The site on this bacterial DUF3820 family protein posed a problem of mixed chemistry. Aromatic and aliphatic side chains lay among charged residues and exposed loop backbone, so a binder had to cover nonpolar surface while compensating the polar groups that it shielded from water.

Target sequence: MNPELIRDAINQVMPFGKYAGRRLFHLPEPYLVWFYQQGFPAGKLGEQLALMYEIKLNGLERVVAPLLDAD

Starting antibody Fv: VH: EVQLVQSGAEVKKPGSSVKVSCKASGGTFSNSLFSWVRQAPGQGLEWMGAIMVSDGSTNYAQKFQGRVTITADESTSTAYMELSSLRSEDTAVYYCARVVFGDGLKDYWGQGTLVTVSS VL: NFMLTQPHSVSESPGKTVTISCTRSSGNIDDAYVQWYQQRPGSAPTTVIYENDDRPSGVPDRFSGSIDSSSNSASLTISGLKTEDEADYYCQSFDDSLKELIFGGGTKLTVL

Predicted starting complex, target first:
Amino acid sequence: MNPELIRDAINQVMPFGKYAGRRLFHLPEPYLVWFYQQGFPAGKLGEQLALMYEIKLNGLERVVAPLLDAD
Amino acid sequence: EVQLVQSGAEVKKPGSSVKVSCKASGGTFSNSLFSWVRQAPGQGLEWMGAIMVSDGSTNYAQKFQGRVTITADESTSTAYMELSSLRSEDTAVYYCARVVFGDGLKDYWGQGTLVTVSS
Amino acid sequence: NFMLTQPHSVSESPGKTVTISCTRSSGNIDDAYVQWYQQRPGSAPTTVIYENDDRPSGVPDRFSGSIDSSSNSASLTISGLKTEDEADYYCQSFDDSLKELIFGGGTKLTVL
Repeated sequence: MNPELIRDAINQVMPFGKYAGRRLFHLPEPYLVWFYQQGFPAGKLGEQLALMYEIKLNGLERVVAPLLDAD
Repeated sequence: EVQLVQSGAEVKKPGSSVKVSCKASGGTFSNSLFSWVRQAPGQGLEWMGAIMVSDGSTNYAQKFQGRVTITADESTSTAYMELSSLRSEDTAVYYCARVVFGDGLKDYWGQGTLVTVSS
Repeated sequence: NFMLTQPHSVSESPGKTVTISCTRSSGNIDDAYVQWYQQRPGSAPTTVIYENDDRPSGVPDRFSGSIDSSSNSASLTISGLKTEDEADYYCQSFDDSLKELIFGGGTKLTVL
């Protein structure tokens, strides 16, 4: 997996919905599961949400956390 | 195809309220984000707020917090924006804009609704 | 919160290229996607760029978007200018602290 794609995804800000304003890294897993079940949005944001879903599914949060920007 | 048709122009007195409708067709209504954006005569675009239909959550611009209410009715595929305590500065064209999540973050715009507030 | 600053107006001749800037006043332009809208007189805005550099179906490839992290800005570039490109152009991004969509002030493009 390209580290720059991971860095970009985890740091992307969610622009809508219940958790608007959070970085994708901080979205709750049940919310990402909900997107998985109904289908992720098309386009770049949807790809990043799908990547974040895979990170959480595989228990990789601690592995990618060092790429998270300071708040 | 995605289309948004808004209600017709309105003339209102100061202190009253207006409710603009935005009827949507195409795409899955529940899989949508609706924003409301206004444009005063000769001015730029100003975001007012949005609703995510699937979870019912709303976000409002701080400037309009307490005066604006955005709702959606799935049975009629219609989003609404209500603005209360109107004043002359609220004279503008009000647009609805829709993101259908299957189409990414690309949005579709309604034709606009002129609201004139005059004494 | 941040502002998005655009030039008030730009002009250029048919067939030439114009670039419209959109500078974010604070925070990082890279934190949220940038959209660009075209508004012809008397019409609703239409999307010409979303997610920084993607074009909706039907938008000509002479419209392109880019991000410059070093200047904290986004740009809309229109090559091969046509008279029908004469319009107002707005950039837009998301402010995560206010949880608001922020529009730039708009740029009037004149094609002479």

All structures and outcomes were computed rather than measured, with binding predicted from a model's scoring of the interface. Residues were numbered sequentially along each chain, not by an antibody convention. Binder residues are marked heavy or light, and all others belong to the target. Each step was made on, and compared with, the best design so far.

## Step 1: light 94

Substitution of light Phe94 to Met was predicted to be deleterious. In CDR-L3, the phenyl ring had rested against target Val13, Pro15, Ala20 and Gly21, and methionine no longer reached Val13. Light Lys99 gained contact with Ala20, but heavy Leu105 lost Leu45. A flexible chain probably covered this patch less completely than a flat ring. The starting design was retained.

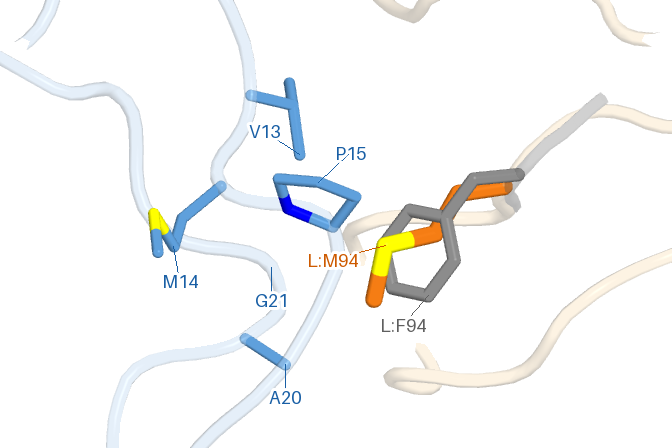
Light Phe94 to Met, with the old side chain in gray, the new one in orange, and target Val13, Pro15, Ala20 and Gly21 in blue. These views use one predicted model apiece and draw its polar contacts as dashes; the text counts only contacts that most of the models share.

## Step 2: heavy 59 and 101

Heavy Asn59 to Tyr with heavy Phe101 to Thr was expected to reduce affinity greatly, and was not kept. The asparagine had only grazed Gly17 and Ala20, whereas the CDR-H3 phenylalanine had packed against Phe16 and Pro41 and shared a backbone hydrogen bond with Ala42. The variant could not be placed reliably on the target. Loss of the ring was a plausible cause, although neither substitution was tested alone.

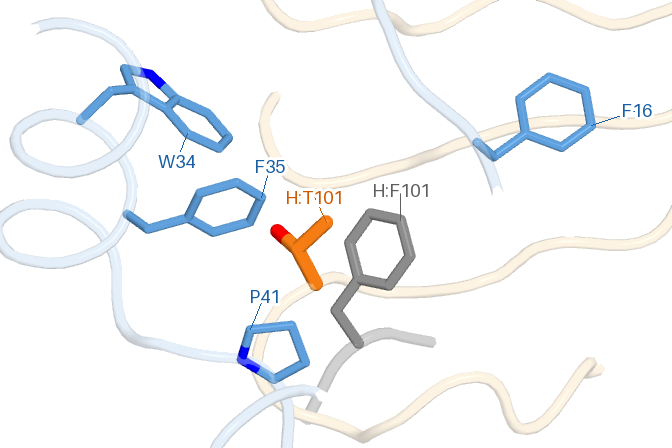
Heavy Phe101 to Thr, with target Phe16, Trp34, Phe35 and Pro41.

## Step 3: light 94 and 99

The pairing of light Phe94 to Tyr and light Lys99 to Ala was far inferior by the score, and the starting design stood. It added a hydroxyl to the ring lying on Val13 and Pro15 and removed a charged side chain that had brushed Ala20. No dependable complex was modelled, so the contacts could not show which change was responsible.

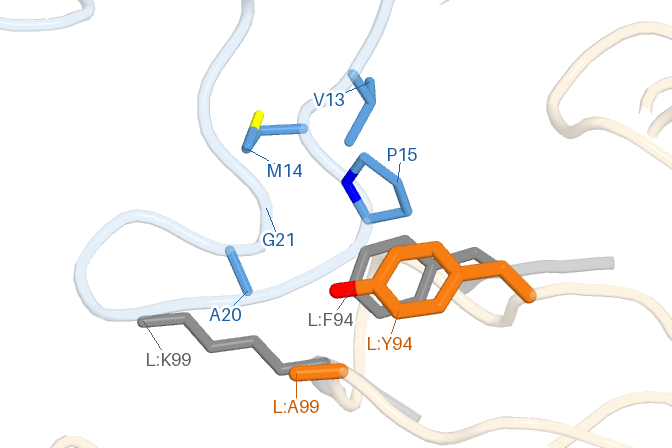
Light Phe94 to Tyr and light Lys99 to Ala, near target Val13, Pro15, Ala20 and Gly21.

## Step 4: heavy 52 and light 32

Heavy Met52 to Asp with light Ala32 to Tyr was expected to enhance affinity greatly. In CDR-H2, methionine had contacted Phe16, Gly17 and Trp34, of which aspartate kept only Gly17. In CDR-L1, alanine had scarcely reached Gln12, while tyrosine lay against Val13, a contact that light Asp96 gave up. Light Asp31 now met Asn11 and formed a salt bridge with Arg23, though it also approached the like charge of Asp69.

Closer engagement of CDR-L1 may have outweighed the lost methionine packing, but the two contributions were not separated. Both substitutions were carried forward.

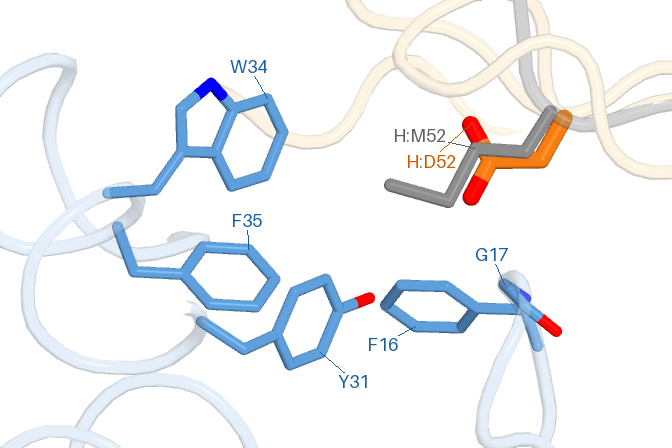
Heavy Met52 to Asp, with target Phe16, Gly17, Tyr31, Trp34 and Phe35.

## Step 5: light 28

Changing light Asn28 to Ser was predicted to be strongly deleterious. This CDR-L1 asparagine had made only glancing contact with Asp69, and serine had no stable partner on the target. Elsewhere, light Tyr32 and light Glu51 gained contacts, but heavy Phe101 lost its hydrogen bond to Ala42, heavy Leu105 left Leu45, and light Asp31 left Asn11. Such scattered shifts suggested that the asparagine helped to shape its loop and seat the Fv. It was retained.

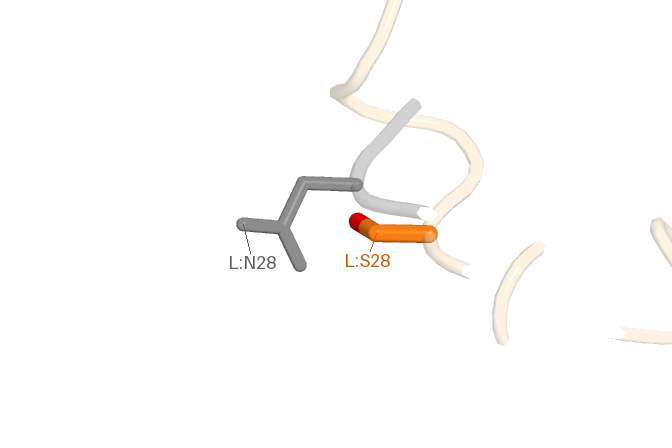
Light Asn28 to Ser, with the old binder laid onto the new pose and no target residue close enough to be drawn.

## Step 6: heavy 31, light 31 and 33

Together, heavy Asn31 to Leu, light Asp31 to Lys and light Tyr33 to Phe were predicted to be beneficial. In CDR-H1, a marginal contact with Gln38 gave way to leucine packing against Trp34. The lysine kept the backbone hydrogen bond with Val13 and lay against acidic Asp69, at the price of turning the Arg23 salt bridge into a like-charge approach. Light Phe33 preserved packing with Gln12, Lys44 and Leu45, without the tyrosine's hydrogen bonds to Leu45 and Gln48.

Heavy Phe101 also reached Phe35, and the light Glu51 backbone bonded to Lys44. Better burial of the target's aromatic residues may have contributed, but no single substitution could be credited. All three were carried forward.

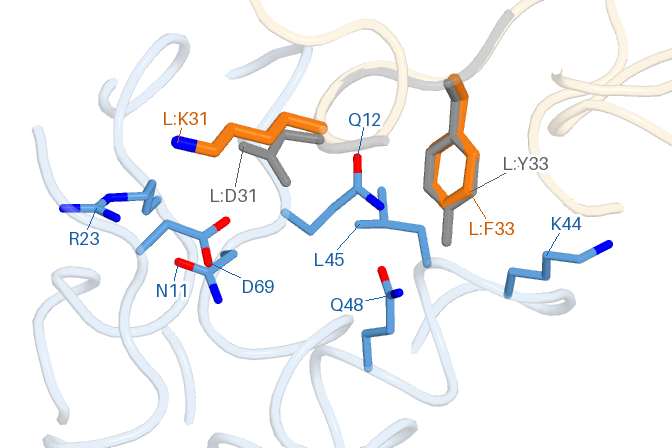
Light Asp31 to Lys and light Tyr33 to Phe, with target Asn11, Gln12, Arg23, Lys44, Leu45, Gln48 and Asp69.

## Step 7: heavy 101 and light 94

A variant bearing heavy Phe101 to Ile and light Phe94 to Val scored far below the best design so far and was set aside. The heavy-chain ring had covered Phe16, Phe35 and Pro41, and the light-chain ring Val13, Pro15, Ala20 and Gly21. No trustworthy binding geometry emerged. Since both replacements were nonpolar, hydrophobicity alone appeared insufficient at one or both positions.

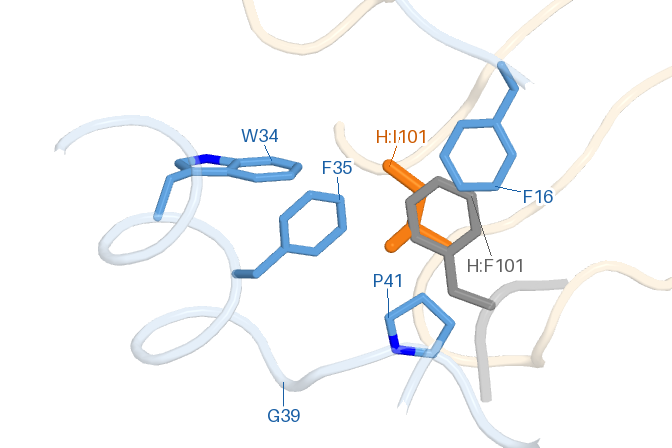
Heavy Phe101 to Ile, with target Phe16, Trp34, Phe35, Gly39 and Pro41.

## Step 8: heavy 103 and 104

Heavy Asp103 to Phe with heavy Gly104 to Asp was expected to reduce affinity sharply. Both original CDR-H3 residues had skirted Ala42. The new ring merely brushed Pro41 and Ala42, and the new aspartate made no lasting contact. Heavy Phe101 lost its Pro41 packing and its hydrogen bond to Ala42, while heavy Leu105 took up Pro41. The loop had probably rearranged, and neither substitution was kept.

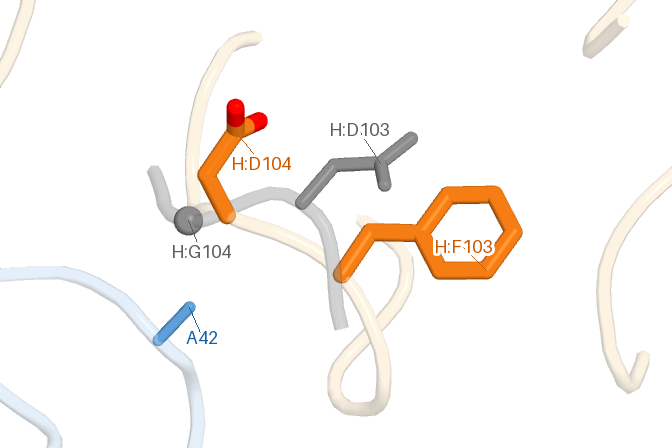
Heavy Asp103 to Phe and heavy Gly104 to Asp, beside target Ala42.

## Step 9: heavy 33, light 33 and 94

The combination of heavy Leu33 to Tyr, light Phe33 to Tyr and light Phe94 to Tyr was predicted to be highly deleterious and was dropped. The leucine had packed against Phe16, and the two rings against the patches around Leu45 and Pro15. The variant's placement was too uncertain to interpret. Tyrosine had earlier been accommodated at light 33, which made the other two changes likelier causes.

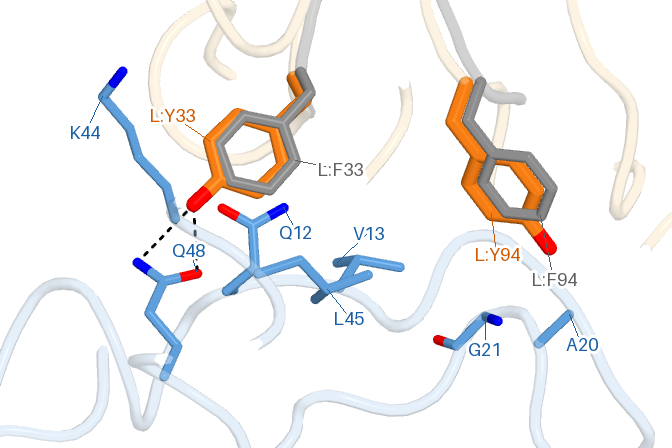
Light Phe94 to Tyr and light Phe33 to Tyr, with target Gln12, Val13, Ala20, Gly21, Lys44, Leu45 and Gln48.

## Step 10: heavy 102

Heavy Gly102 to Ile was far inferior by the score and was not adopted. Both residues only skimmed Ala42, and heavy Leu105 gained contact with Pro15, so the contacts did not explain the decline. A bulky, β-branched side chain may have restricted the CDR-H3 backbone.

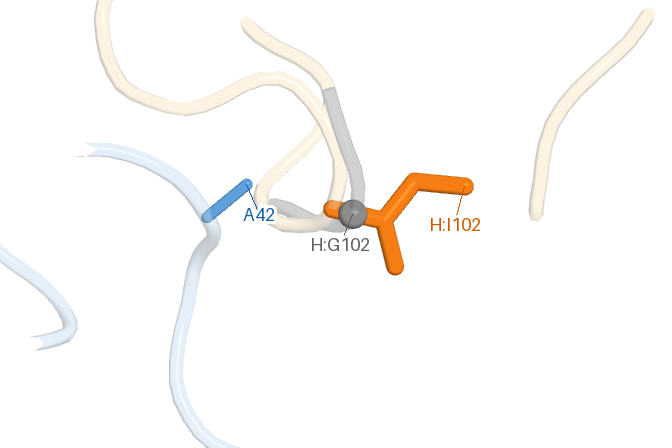
Heavy Gly102 to Ile, beside target Ala42.

## Step 11: heavy 104

For heavy Gly104 to Ser, a large reduction in affinity was predicted. Serine, like glycine, hardly met Ala42. However, the backbone hydrogen bond with Ala42 passed from heavy Phe101 to heavy Asp103, and the phenylalanine lost Phe35. New contacts from heavy Leu105 to Pro41 and light Lys31 to Val13 evidently did not compensate. The resemblance to step 8 suggested that the loop depended on a conformation most accessible to glycine, which was retained.

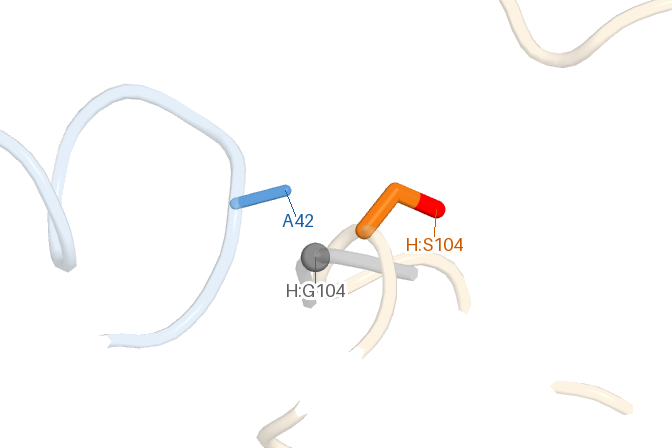
Heavy Gly104 to Ser, beside target Ala42.

## Step 12: heavy 31 and 52, light 99

Heavy Leu31 to Phe, heavy Asp52 to Glu and light Lys99 to Arg were jointly expected to reduce affinity. Each made additional contacts: phenylalanine reached Phe35 as well as Trp34, glutamate added Phe16 packing and a hydrogen bond to target Tyr31, and arginine bonded to the Ala20 backbone. Heavy Asn59 also bonded to the Gly17 backbone.

Against this, heavy Asp55 and heavy Ser57 lost their hydrogen bonds to the Lys18 backbone, and light Asp96 left Gly21. The larger side chains may have displaced interactions worth more than those they added. None was carried forward.

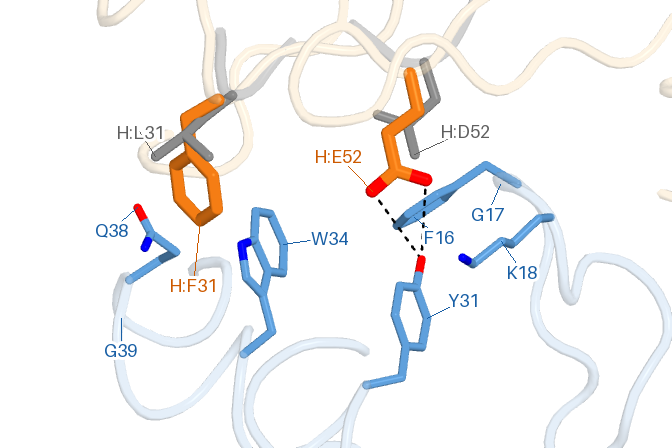
Heavy Asp52 to Glu and heavy Leu31 to Phe, with target Phe16, Gly17, Lys18, Tyr31, Trp34 and Gln38.

## Step 13: heavy 102

Heavy Gly102 to Glu was superior by the score and entered the best design so far. Contact with Ala42 remained marginal, and no new interaction accounted for the gain. Taken with step 10, this showed that glycine was not required here. An unbranched, charged side chain perhaps suited this edge of the interface better than a branched, nonpolar one.

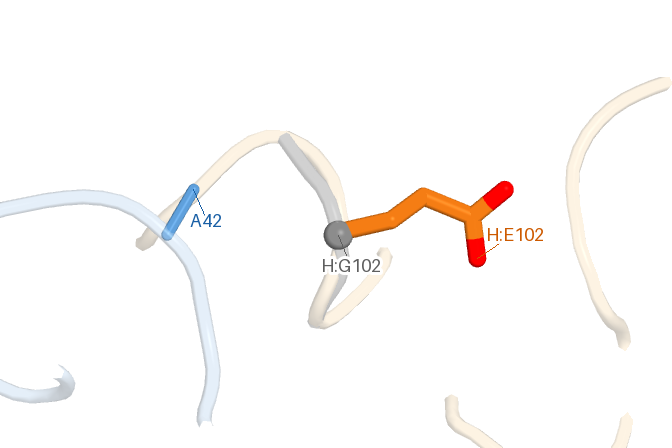
Heavy Gly102 to Glu, beside target Ala42.

## Step 14: light 96

Substitution of light Asp96 to Glu was predicted to be neutral. The longer CDR-L3 side chain kept its charge and exchanged contact with Gly21 for contact with Val13, apparently an even trade. Aspartate was retained.

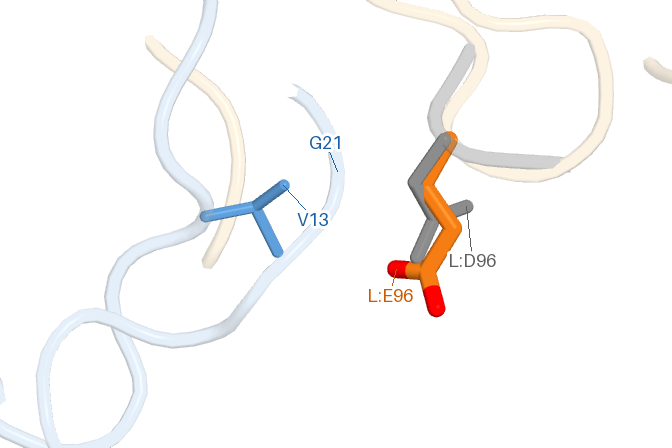
Light Asp96 to Glu, with target Val13 and Gly21.

## Step 15: heavy 31 and 54, light 94

Introducing heavy Leu31 to Ile, heavy Ser54 to Trp and light Phe94 to Gln was predicted to be strongly deleterious. Isoleucine maintained contact with Trp34, but tryptophan gave up the serine's contact there and only grazed Lys18. Glutamine packed against Pro15 and bonded to its backbone, without the ring's coverage of Val13, Ala20 and Gly21. Although light Leu98 picked up Gly21, heavy Asp55 disengaged from Lys18 and light Glu51 lost a hydrogen bond to Lys44. With losses in both chains, no single cause could be assigned, and the set was discarded.

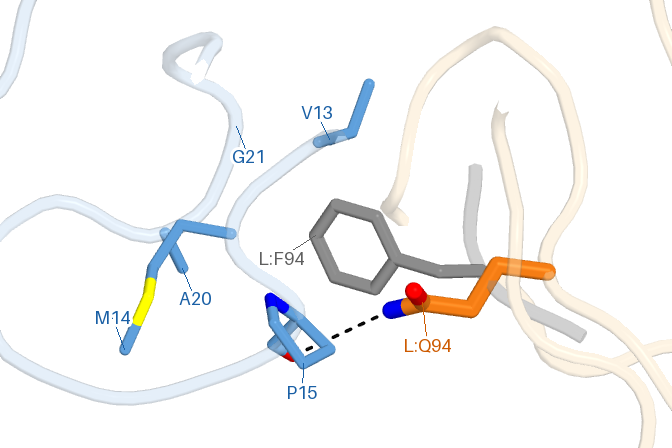
Light Phe94 to Gln, with target Val13, Met14, Pro15, Ala20 and Gly21.

## Step 16: light 94

On its own, light Phe94 to Tyr was expected to leave affinity essentially unchanged. The ring still covered Val13, Pro15 and Gly21, losing Ala20 but adding a hydrogen bond to the Gly21 backbone. This tolerance pointed toward the accompanying substitutions in steps 3 and 9, although those steps had started from different designs. Phenylalanine was kept.

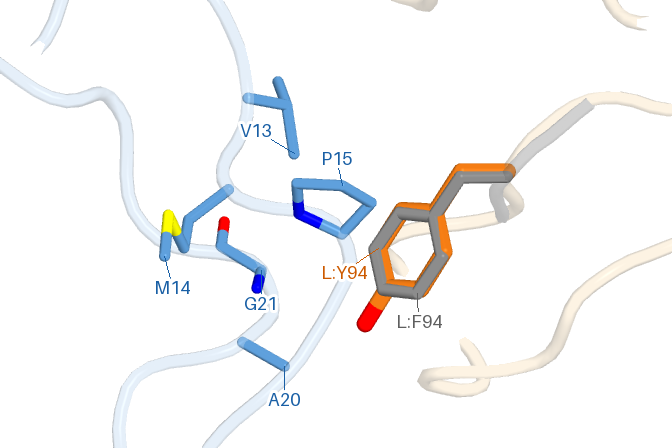
Light Phe94 to Tyr, with target Val13, Met14, Pro15, Ala20 and Gly21.

## Step 17: heavy 102, light 51 and 53

Heavy Glu102 to Val, light Glu51 to Met and light Asp53 to Glu gave a variant that was far inferior by the score and was not kept. In CDR-L2, light Glu51 had hydrogen-bonded to the backbone of Lys44 and Leu45, and light Asp53 had formed a salt bridge with Lys44. Methionine lacked the carboxylate for such bonds, glutamate lengthened the salt-bridging side chain, and valine placed a β-branched residue near Ala42, as in step 10. Any of these may have contributed, as no reliable complex was obtained.

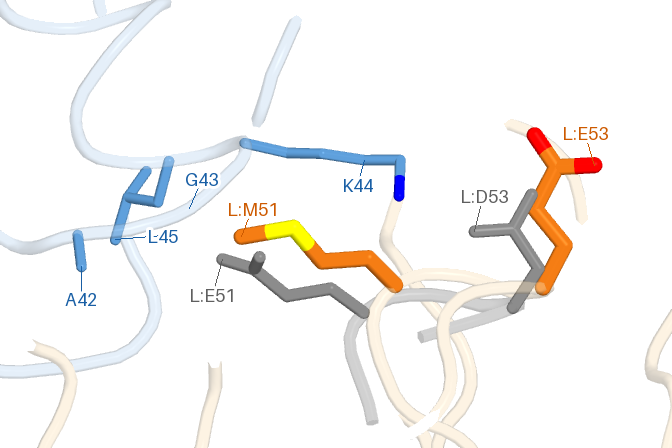
Light Glu51 to Met and light Asp53 to Glu, with the variant laid onto the earlier design's pose beside target Ala42, Gly43, Lys44 and Leu45.

## Preferences of the site

The best design overall came from step 13. It was far superior to the start by the score, and its interface was modelled with confidence. It carried heavy Asn31 to Leu, heavy Met52 to Asp, heavy Gly102 to Glu, light Asp31 to Lys, light Ala32 to Tyr and light Tyr33 to Phe.

Final sequence: VH: EVQLVQSGAEVKKPGSSVKVSCKASGGTFSLSLFSWVRQAPGQGLEWMGAIDVSDGSTNYAQKFQGRVTITADESTSTAYMELSSLRSEDTAVYYCARVVFEDGLKDYWGQGTLVTVSS VL: NFMLTQPHSVSESPGKTVTISCTRSSGNIDKYFVQWYQQRPGSAPTTVIYENDDRPSGVPDRFSGSIDSSSNSASLTISGLKTEDEADYYCQSFDDSLKELIFGGGTKLTVL

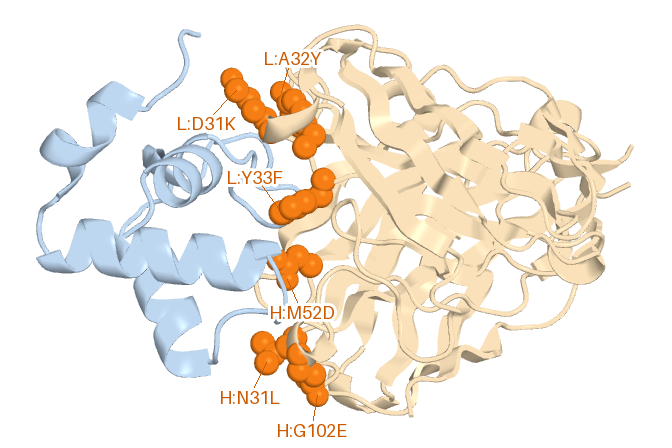
The whole final complex, with the target in pale blue, the binder in pale orange, and side chains that differ from the start as orange spheres.

The predictions favored an aromatic anchor in each chain. Heavy Phe101 lay against Phe16, Trp34, Phe35 and Pro41 with its backbone bonded to Ala42, while phenylalanine or tyrosine at light 94 covered the patch around Val13 and Pro15. Leucines at heavy 31, 33 and 105 and rings at light 32 and 33 extended this packing, although their individual contributions were not isolated.

Around that core, the favored designs met the target's backbone and charges with polar side chains: heavy Asp55 and heavy Ser57 at Lys18, the acidic light 51, 53 and 54 at Lys44, and light Lys31 in a salt bridge with Asp69. The predictions also preferred glycine at heavy 104, glutamate at heavy 102 and asparagine at light 28, despite their minimal direct contact. They disfavored variants that removed an aromatic anchor, placed a β-branched nonpolar residue at heavy 102, added a side chain at heavy 104, or introduced bulk at the expense of the hydrogen bonds to the Lys18 backbone.